A cysteine in a loop, next to a helix bearing small alanine side chains, marks this site on a YlxR domain-containing protein from Actinomycetes. The binder is a nanobody, numbered sequentially along its chain. Every complex here is a computed model, and every binding outcome is a prediction, not a measurement.

Target: MAGPTRTCVGCRSRVPASDLLRFVAVGSEGDLRLQPDPSRRLPGRGAHLHPDPACFAQAERRRAFGRALRLTGVADTGLLAEHIRAVSVPRGTTDDGAVSAPSMSSKVGRPR

Starting nanobody: EVQLVESGGGLVQAGGSLRLSCVASGITSPLIHPAWYRQPPGNERDWVATIIRDDTFYADSVKGRFTVSRDNAKNTLYLQMNSLEPEDTATYYCWDRRNKIWGQGTLVTVSS

This is the structural model for those sequences.
């Protein structure tokens, strides 16, 4: 059963929404920032991006964030960039079927 | 079944060059956003380079030294690594976003 699809603003591929990170613009003119919305609960117009550095860089290069969110000014991309850096190693399998889990310092830290 | 096989790793002196290959088999379409990652000994897997359509993207640590390319007729992704440094020592993996699968890796060791 296919779920909803969305377009990544970086690479422009149409993929299941579950593969993408939603984000919204928050704040006011002169103080806009892009807020990651991994739970898809934040109100407002959203856009979607593969959570990887290449799609983020492509979206920046193409100035896609402003167009996708209908912004009239420049938004700070720092929170979105940091979120993507923290989760950028994709989950996948090896050829023997084992799941290669990413190592994510923000998810599980070394306890002291 | 889809498989990715990396090759071309080995021992090289600092300042040297290597070319890695990743051959995809069992695919019916060209790779989508193929990427290279690397895992230094004792560290997490990090992004290195990605191709999106005709555009290439690189981690800052490798810009100007590494070049990612592909040959769709051979279903092969390449990583040309020049001006190698000991910090480039890692197991290098290719990633296929469409099939969500990793290769098994090829070890690159850069000695000073």
């Amino acid at each position: 059963m296919a779920g909803p699809t969305r377009t990544c603003v970086g690479c422009r591929s149409r993929v299941p929404a579950s593969d993408l990170l939603r984000f919204v613009a928050v704040g006011s003119e002169g103080d806009l920032r892009l807020q990651p919305d991994p739970s898809r609960r934040l109100p407002g117009r959203g856009a979607h991006l593969h959570p990887d550095p290449a799609c983020f860089a492509q979206a920046e290069r193409r100035r896609a964030f402003g167009r996708a969110l209908r912004l009239t000014g420049v938004a700070d991309t720092g929170l979105l960039a940091e979120h993507i850096r923290a989760v950028s190693v994709p989950r996948g399998t090896t050829d023997d079927g084992a799941v290669s889990a990413p190592s994510m310092s923000s998810k599980v830290g070394r306890p002291r | 079944e889809v498989q990715l096989v990396e090759s071309g790793g080995g021992l090289v002196q600092a300042g040297g060059s290597l070319r890695l290959s990743c051959v995809a088999s069992g695919i019916t379409s060209p790779l989508i956003h193929p990427a290279w990652y690397r895992q230094p000994p004792g560290n997490e897997r990090d992004w290195v380079a990605t191709i999106i359509r005709d555009d290439t993207f690189y981690a800052d640590s490798v810009k100007g030294r590494f070049t990612v390319s592909r040959d769709n007729a051979k279903n092969t992704l390449y990583l040309q690594m020049n001006s190698l440094e000991p910090e480039d020592t890692a197991t290098y993996y290719c990633w296929d976003r469409r099939n969500k699968i990793w290769g098994q890796g090829t070890l690159v060791t850069v000695s000073s």

The nanobody's CDR2 lies against the target's Cys11 and the helix running from Pro53 to Arg61. Its CDR3 reaches the target's His50 and Asp52, while its framework covers target Val89 and Pro90. Each variant is built on the best design so far, the template, and compared with it.

True or false: tryptophan in place of the binder's His33, with serine in place of Thr50, weakens predicted binding.

Prediction: True, and by a lot. In the template, His33 of CDR1 rests on the target's Cys11, and Thr50 of CDR2 on its Ala54. The variant has no reliable modelled pose. The larger ring may crowd the loop, or serine may miss threonine's methyl group.

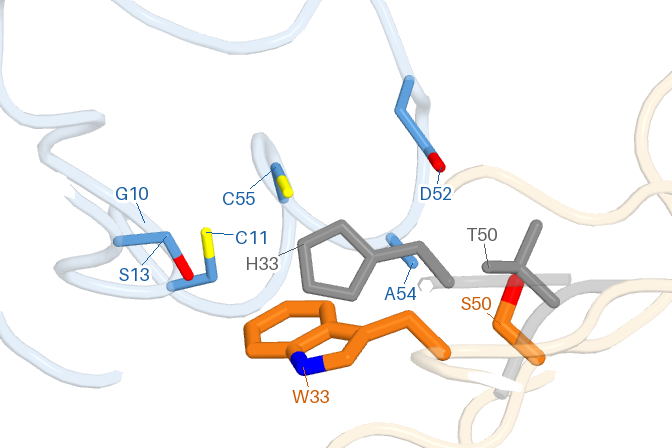
Binder Trp33 and Ser50 near target Cys11 and Ala54, with old side chains gray, new ones orange and target residues blue. These views use one predicted model apiece and draw its polar contacts as dashes; the text follows the consensus of the predictions, so the two can differ.

Could you tell me whether valine in place of Thr50, with tryptophan in place of Phe57, is likely to hurt the interaction?

Prediction: Yes, it likely hurts badly. Phe57, also in CDR2, lies across the target's Ala54, Ala57 and Gln58, and the variant again finds no dependable pose. Valine keeps threonine's shape but drops its hydroxyl, while tryptophan adds bulk against the helix. Either could be responsible.

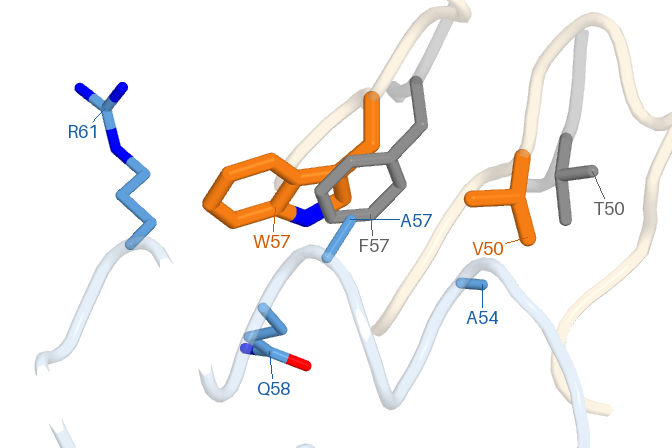
Binder Trp57 and Val50 beside target Ala54, Ala57, Gln58 and Arg61.

With methionine in place of Ile52 and isoleucine in place of Phe57, is the variant a stronger or weaker predicted binder than the template?

Prediction: Much stronger. Ile52 of CDR2 sits against the target's Cys11, Ala54 and Cys55. Methionine keeps these partners and reaches Gln58 too, whereas Ile57 only grazes the helix that phenylalanine covered. The nanobody shifts: its Arg45 gains target Pro90, while its Tyr37 and Glu44 lose hydrogen bonds. A flexible side chain beside a smaller neighbor may fit the helix better, though neither substitution can take the credit alone. This variant becomes the template.

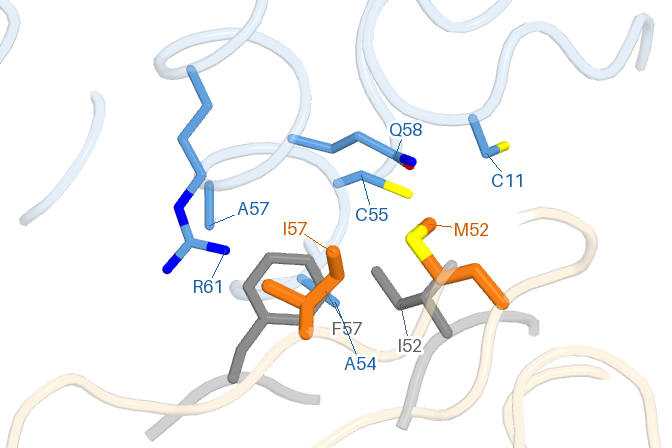
Binder Met52 and Ile57 among target Cys11, Ala54, Cys55, Ala57 and Gln58.

Is predicted binding lower or higher with leucine in place of His33 and lysine in place of Arg97?

Prediction: Much lower. Arg97 of CDR3 lies against the target's His50, hydrogen-bonds to it and forms a salt bridge with Asp52. Lysine keeps only the salt bridge, suggesting that charge cannot replace arginine's flat, hydrogen-bonding tip. Leu33 also leaves Cys11, and the shifted framework loses contacts with target Val89 and Pro90.

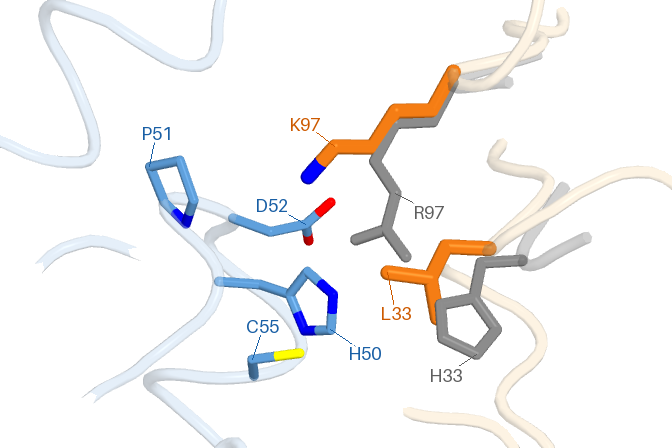
Binder Lys97 and Leu33 near target His50 and Asp52, with the old binder laid onto the new pose.

True or false: tyrosine in place of Ile57, with lysine in place of Arg98, makes a weaker predicted binder.

Prediction: True, far weaker. Position 98 in CDR3 has no lasting hold on the target with either side chain. Tyr57 presses on the target's Ala57, Gln58 and Arg61, which isoleucine merely brushes. The pose moves, and binder Trp95 meets target Pro90 as Arg45 leaves it. Perhaps the ring displaces the nanobody; closer contact need not mean a better fit.

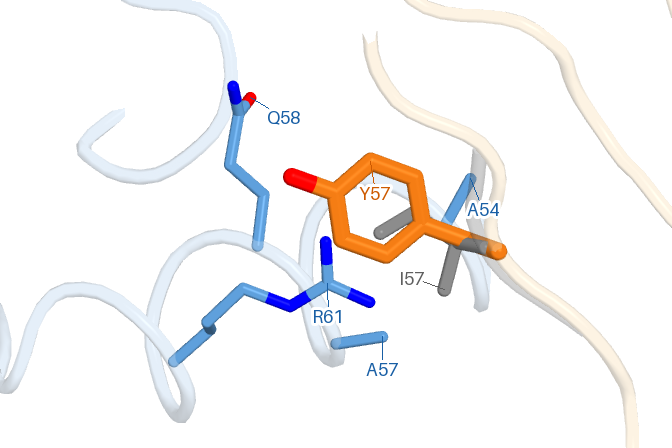
Binder Tyr57 against target Ala57, Gln58 and Arg61, with the old binder laid onto the new pose.

Would you expect histidine in place of Asp55, with tyrosine in place of Arg97, to hurt the interaction?

Prediction: Yes, severely. Asp55 of CDR2 only skims the target's Gln58 in the template, but its negative charge is near target Arg61. Both substitutions remove a charge that complements the target, which may be why no convincing pose emerges.

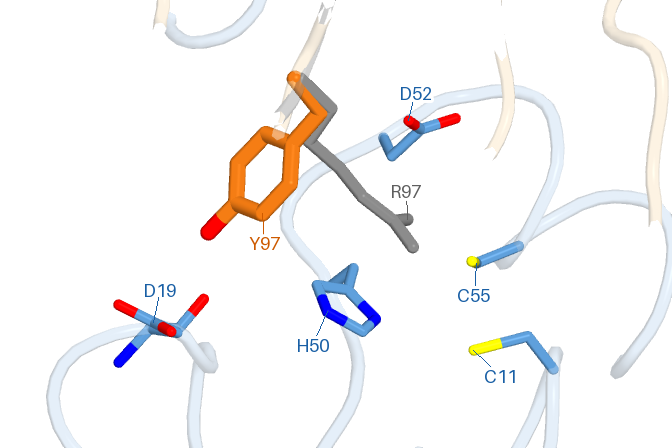
Binder Tyr97 near target His50 and Asp52, with the variant laid onto the template's pose.

Does lysine in place of Thr50, with leucine in place of Met52, give a stronger or weaker predicted binder?

Prediction: Far weaker. Both original residues touch the target's Ala54, and the variant cannot be placed with confidence. Lysine brings a long, charged chain to a small nonpolar contact, a plausible mismatch, though leucine's branching may also matter.

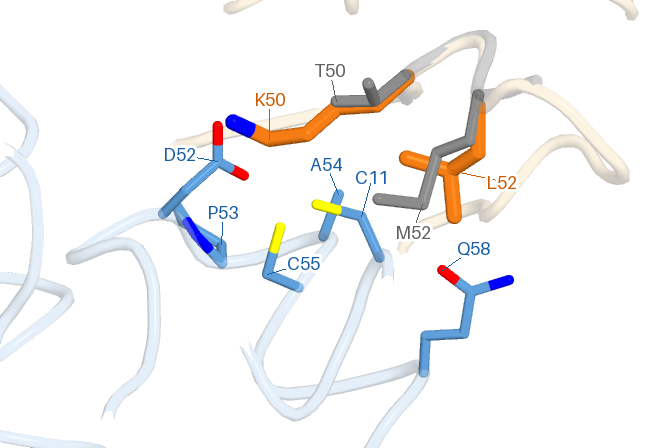
Binder Leu52 and Lys50 near target Cys11, Ala54 and Gln58, with the variant laid onto the template's pose.

With arginine in place of Thr50 and glutamine in place of Arg97, is predicted binding lower or higher?

Prediction: Much lower. The modelled pose is uncertain, so the new contacts are unknown. Glutamine can hydrogen-bond but cannot form the salt bridge to the target's Asp52, and an arginine facing Ala54 probably lacks room.

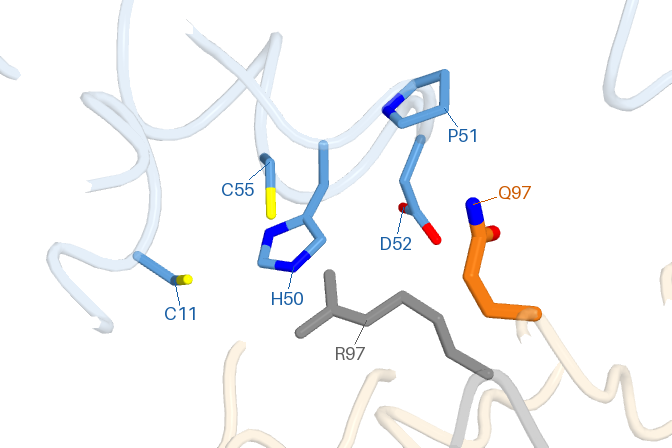
Binder Gln97 beside target His50, Pro51 and Asp52.

True or false: glutamine in place of His33, with asparagine in place of Thr50, weakens predicted binding.

Prediction: True, plainly weaker. Gln33 still touches the target's Cys11, Asn50 still touches Ala54, and binder Asp55 even gains a hydrogen bond to Gln58. The contacts do not explain the decline.

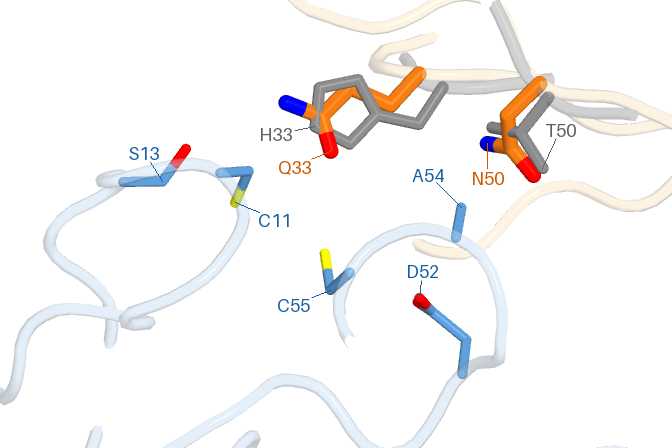
Binder Gln33 and Asn50 near target Cys11 and Ala54.

Can you say whether asparagine in place of His33, with valine in place of Ile57, is likely to hurt?

Prediction: Yes, it likely does. Val57 settles onto the target's Ala54 and Gln58, while Asn33 falls away from Cys11. As the nanobody moves, its Met52 leaves target Cys55, its Arg45 leaves Pro90, and its Arg97 loses the hydrogen bond to His50. These more distant losses may outweigh valine's closer packing.

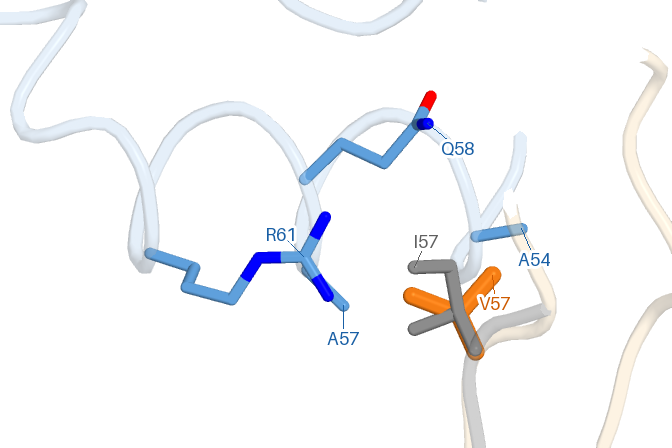
Binder Val57 beside target Ala54, Ala57, Gln58 and Arg61.

Is a variant with tyrosine in place of Thr50 and glutamine in place of Arg97 predicted to be stronger or weaker than the template?

Prediction: Much weaker. No trustworthy pose forms. A large ring now replaces the small residue facing the target's Ala54, and Asp52 again loses its charged partner. Since Gln97 recurs, this says little about tyrosine alone.

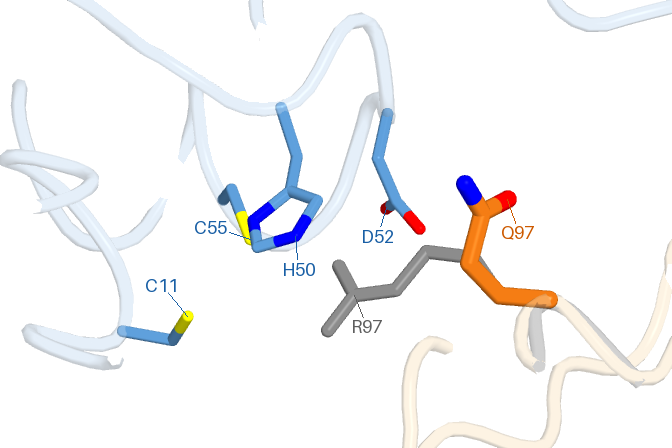
Binder Gln97 near target His50 and Asp52, with the variant laid onto the template's pose.

Is predicted binding lower or higher with leucine in place of Met52 and tyrosine in place of Arg97?

Prediction: Far lower. Leucine keeps all of methionine's partners. Tyr97 lies on the target's His50 and Pro51 and hydrogen-bonds to the backbone of Asp19, but the salt bridge to Asp52 is gone. In the shifted pose, binder His33 hydrogen-bonds to that aspartate, while Tyr37 and Arg45 release target Val89. The lost salt bridge and framework packing are the likelier costs.

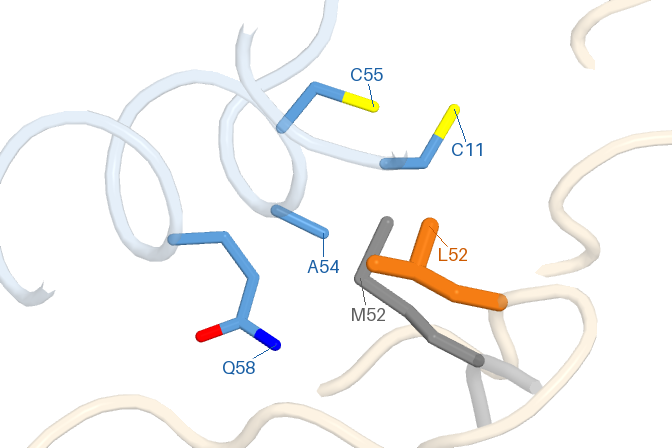
Binder Leu52 among target Cys11, Ala54, Cys55 and Gln58.

True or false: arginine in place of Thr50, with glutamine in place of Ile57, makes a weaker predicted binder.

Prediction: True, much weaker. The pose is unresolved, even with Arg97 intact. Both substitutions put longer, polar side chains toward the target's Ala54, whose methyl group offers them no hydrogen bond.

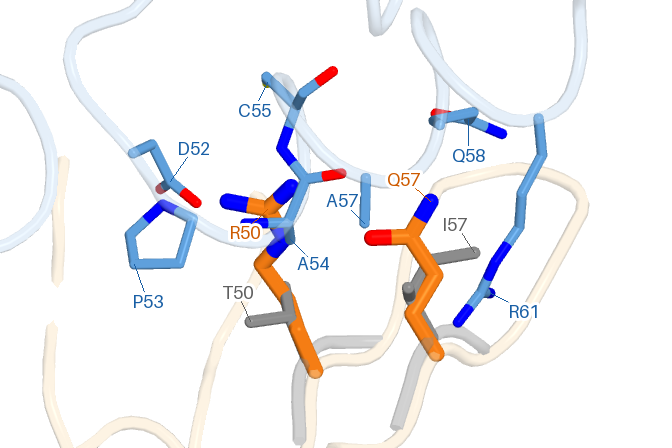
Binder Gln57 and Arg50 near target Ala54, Ala57 and Gln58, with the variant laid onto the template's pose.

Do you think tyrosine in place of Met52, with serine in place of Asp55, is likely to hurt the interaction?

Prediction: Yes, greatly. Tyr52 packs against the target's Cys11, Ala54 and Gln58 and adds hydrogen bonds to the helix backbone. Ser55 makes only glancing contact with Gln58 and Arg61, and the nanobody rearranges around target Val89 and Pro90. The rigid ring or the missing negative charge may cost more than the new bonds return.

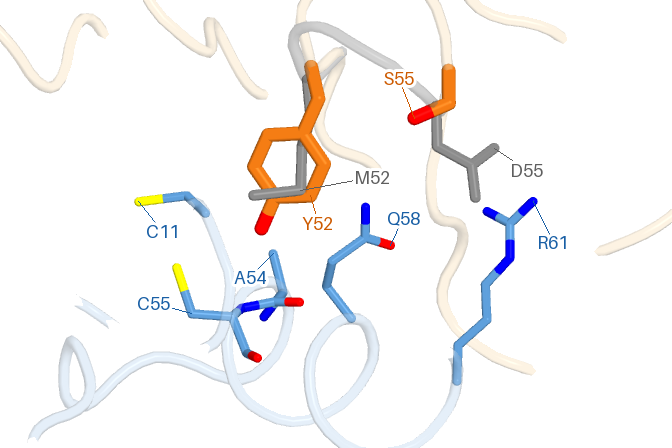
Binder Tyr52 and Ser55 near target Cys11, Ala54, Cys55 and Arg61, with the old binder laid onto the new pose.

Does asparagine in place of Arg97, with histidine in place of Lys100, give a stronger or weaker predicted binder?

Prediction: Far weaker. The variant has no credible pose. Lys100 of CDR3 makes no stable contact in the template, so suspicion falls on Asn97, which is neutral and probably too short to bridge the target's His50 and Asp52.

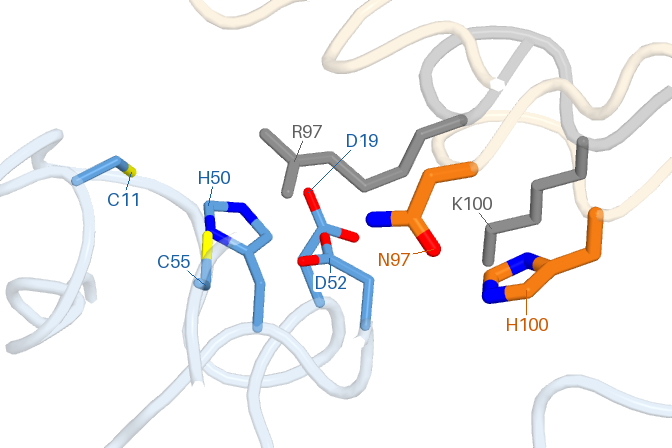
Binder Asn97 and His100 near target Asp19, His50 and Asp52.

With valine in place of both His33 and Pro34, is predicted binding lower or higher?

Prediction: Much higher. Neither valine steadily touches the target, so position 33 gives up Cys11, while position 34 has no contact to lose. The nanobody shifts, its Asp55 hydrogen-bonds to target Gln58, and its Met52 leaves Ala54 and Cys55. These contacts hardly explain the gain, particularly as that hydrogen bond also appears in a weaker variant. Valine favors strand conformations and, unlike proline, has a backbone NH, so the pair may help the nanobody's own structure. Both substitutions are kept.

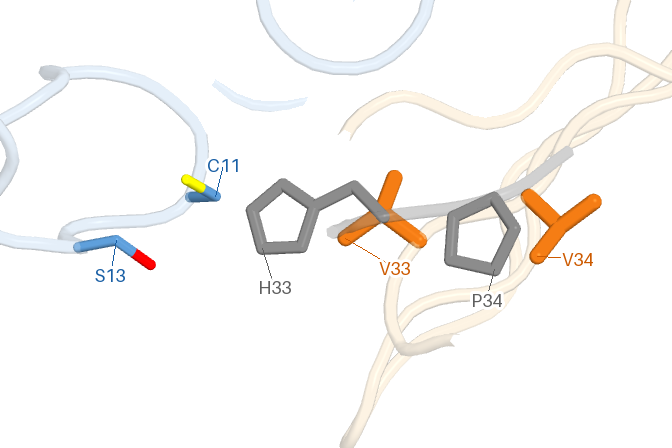
Binder Val33 and Val34 near target Cys11 and Ser13.

This variant, carrying Val33, Val34, Met52 and Ile57, is the best overall. It has a confidently modelled interface and is predicted to bind far better than the starting nanobody.

Final nanobody: EVQLVESGGGLVQAGGSLRLSCVASGITSPLIVVAWYRQPPGNERDWVATIMRDDTIYADSVKGRFTVSRDNAKNTLYLQMNSLEPEDTATYYCWDRRNKIWGQGTLVTVSS

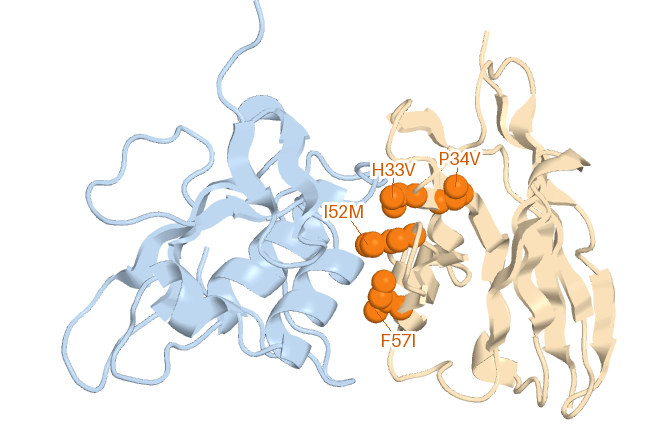
The whole final complex, target pale blue and binder pale orange, with side chains that differ from the start as orange spheres.

So what does this target want? With substitutions made in pairs, the lessons for single positions are inferences. The predictions favor arginine at binder position 97, engaging target His50 and Asp52. Along the helix, they favor compact Thr50 against Ala54, flexible Met52 against Cys11 and Gln58, aliphatic Ile57 against Ala54 and Gln58, and acidic Asp55 toward Gln58 and Arg61.

The binder's framework supplies the rest: Trp47 covers target Pro53 and Ala54, Tyr37, Arg45 and Trp102 cover the Val89–Pro90 loop, and Glu44 and Asp46 form salt bridges with Arg85. Valines at binder positions 33 and 34 are favored together, though neither holds the target. The predictions argue against replacing Arg97, even with lysine, against replacing Thr50, especially with anything long or charged, against neutralizing Asp55, and against aromatic rings at positions 52 and 57.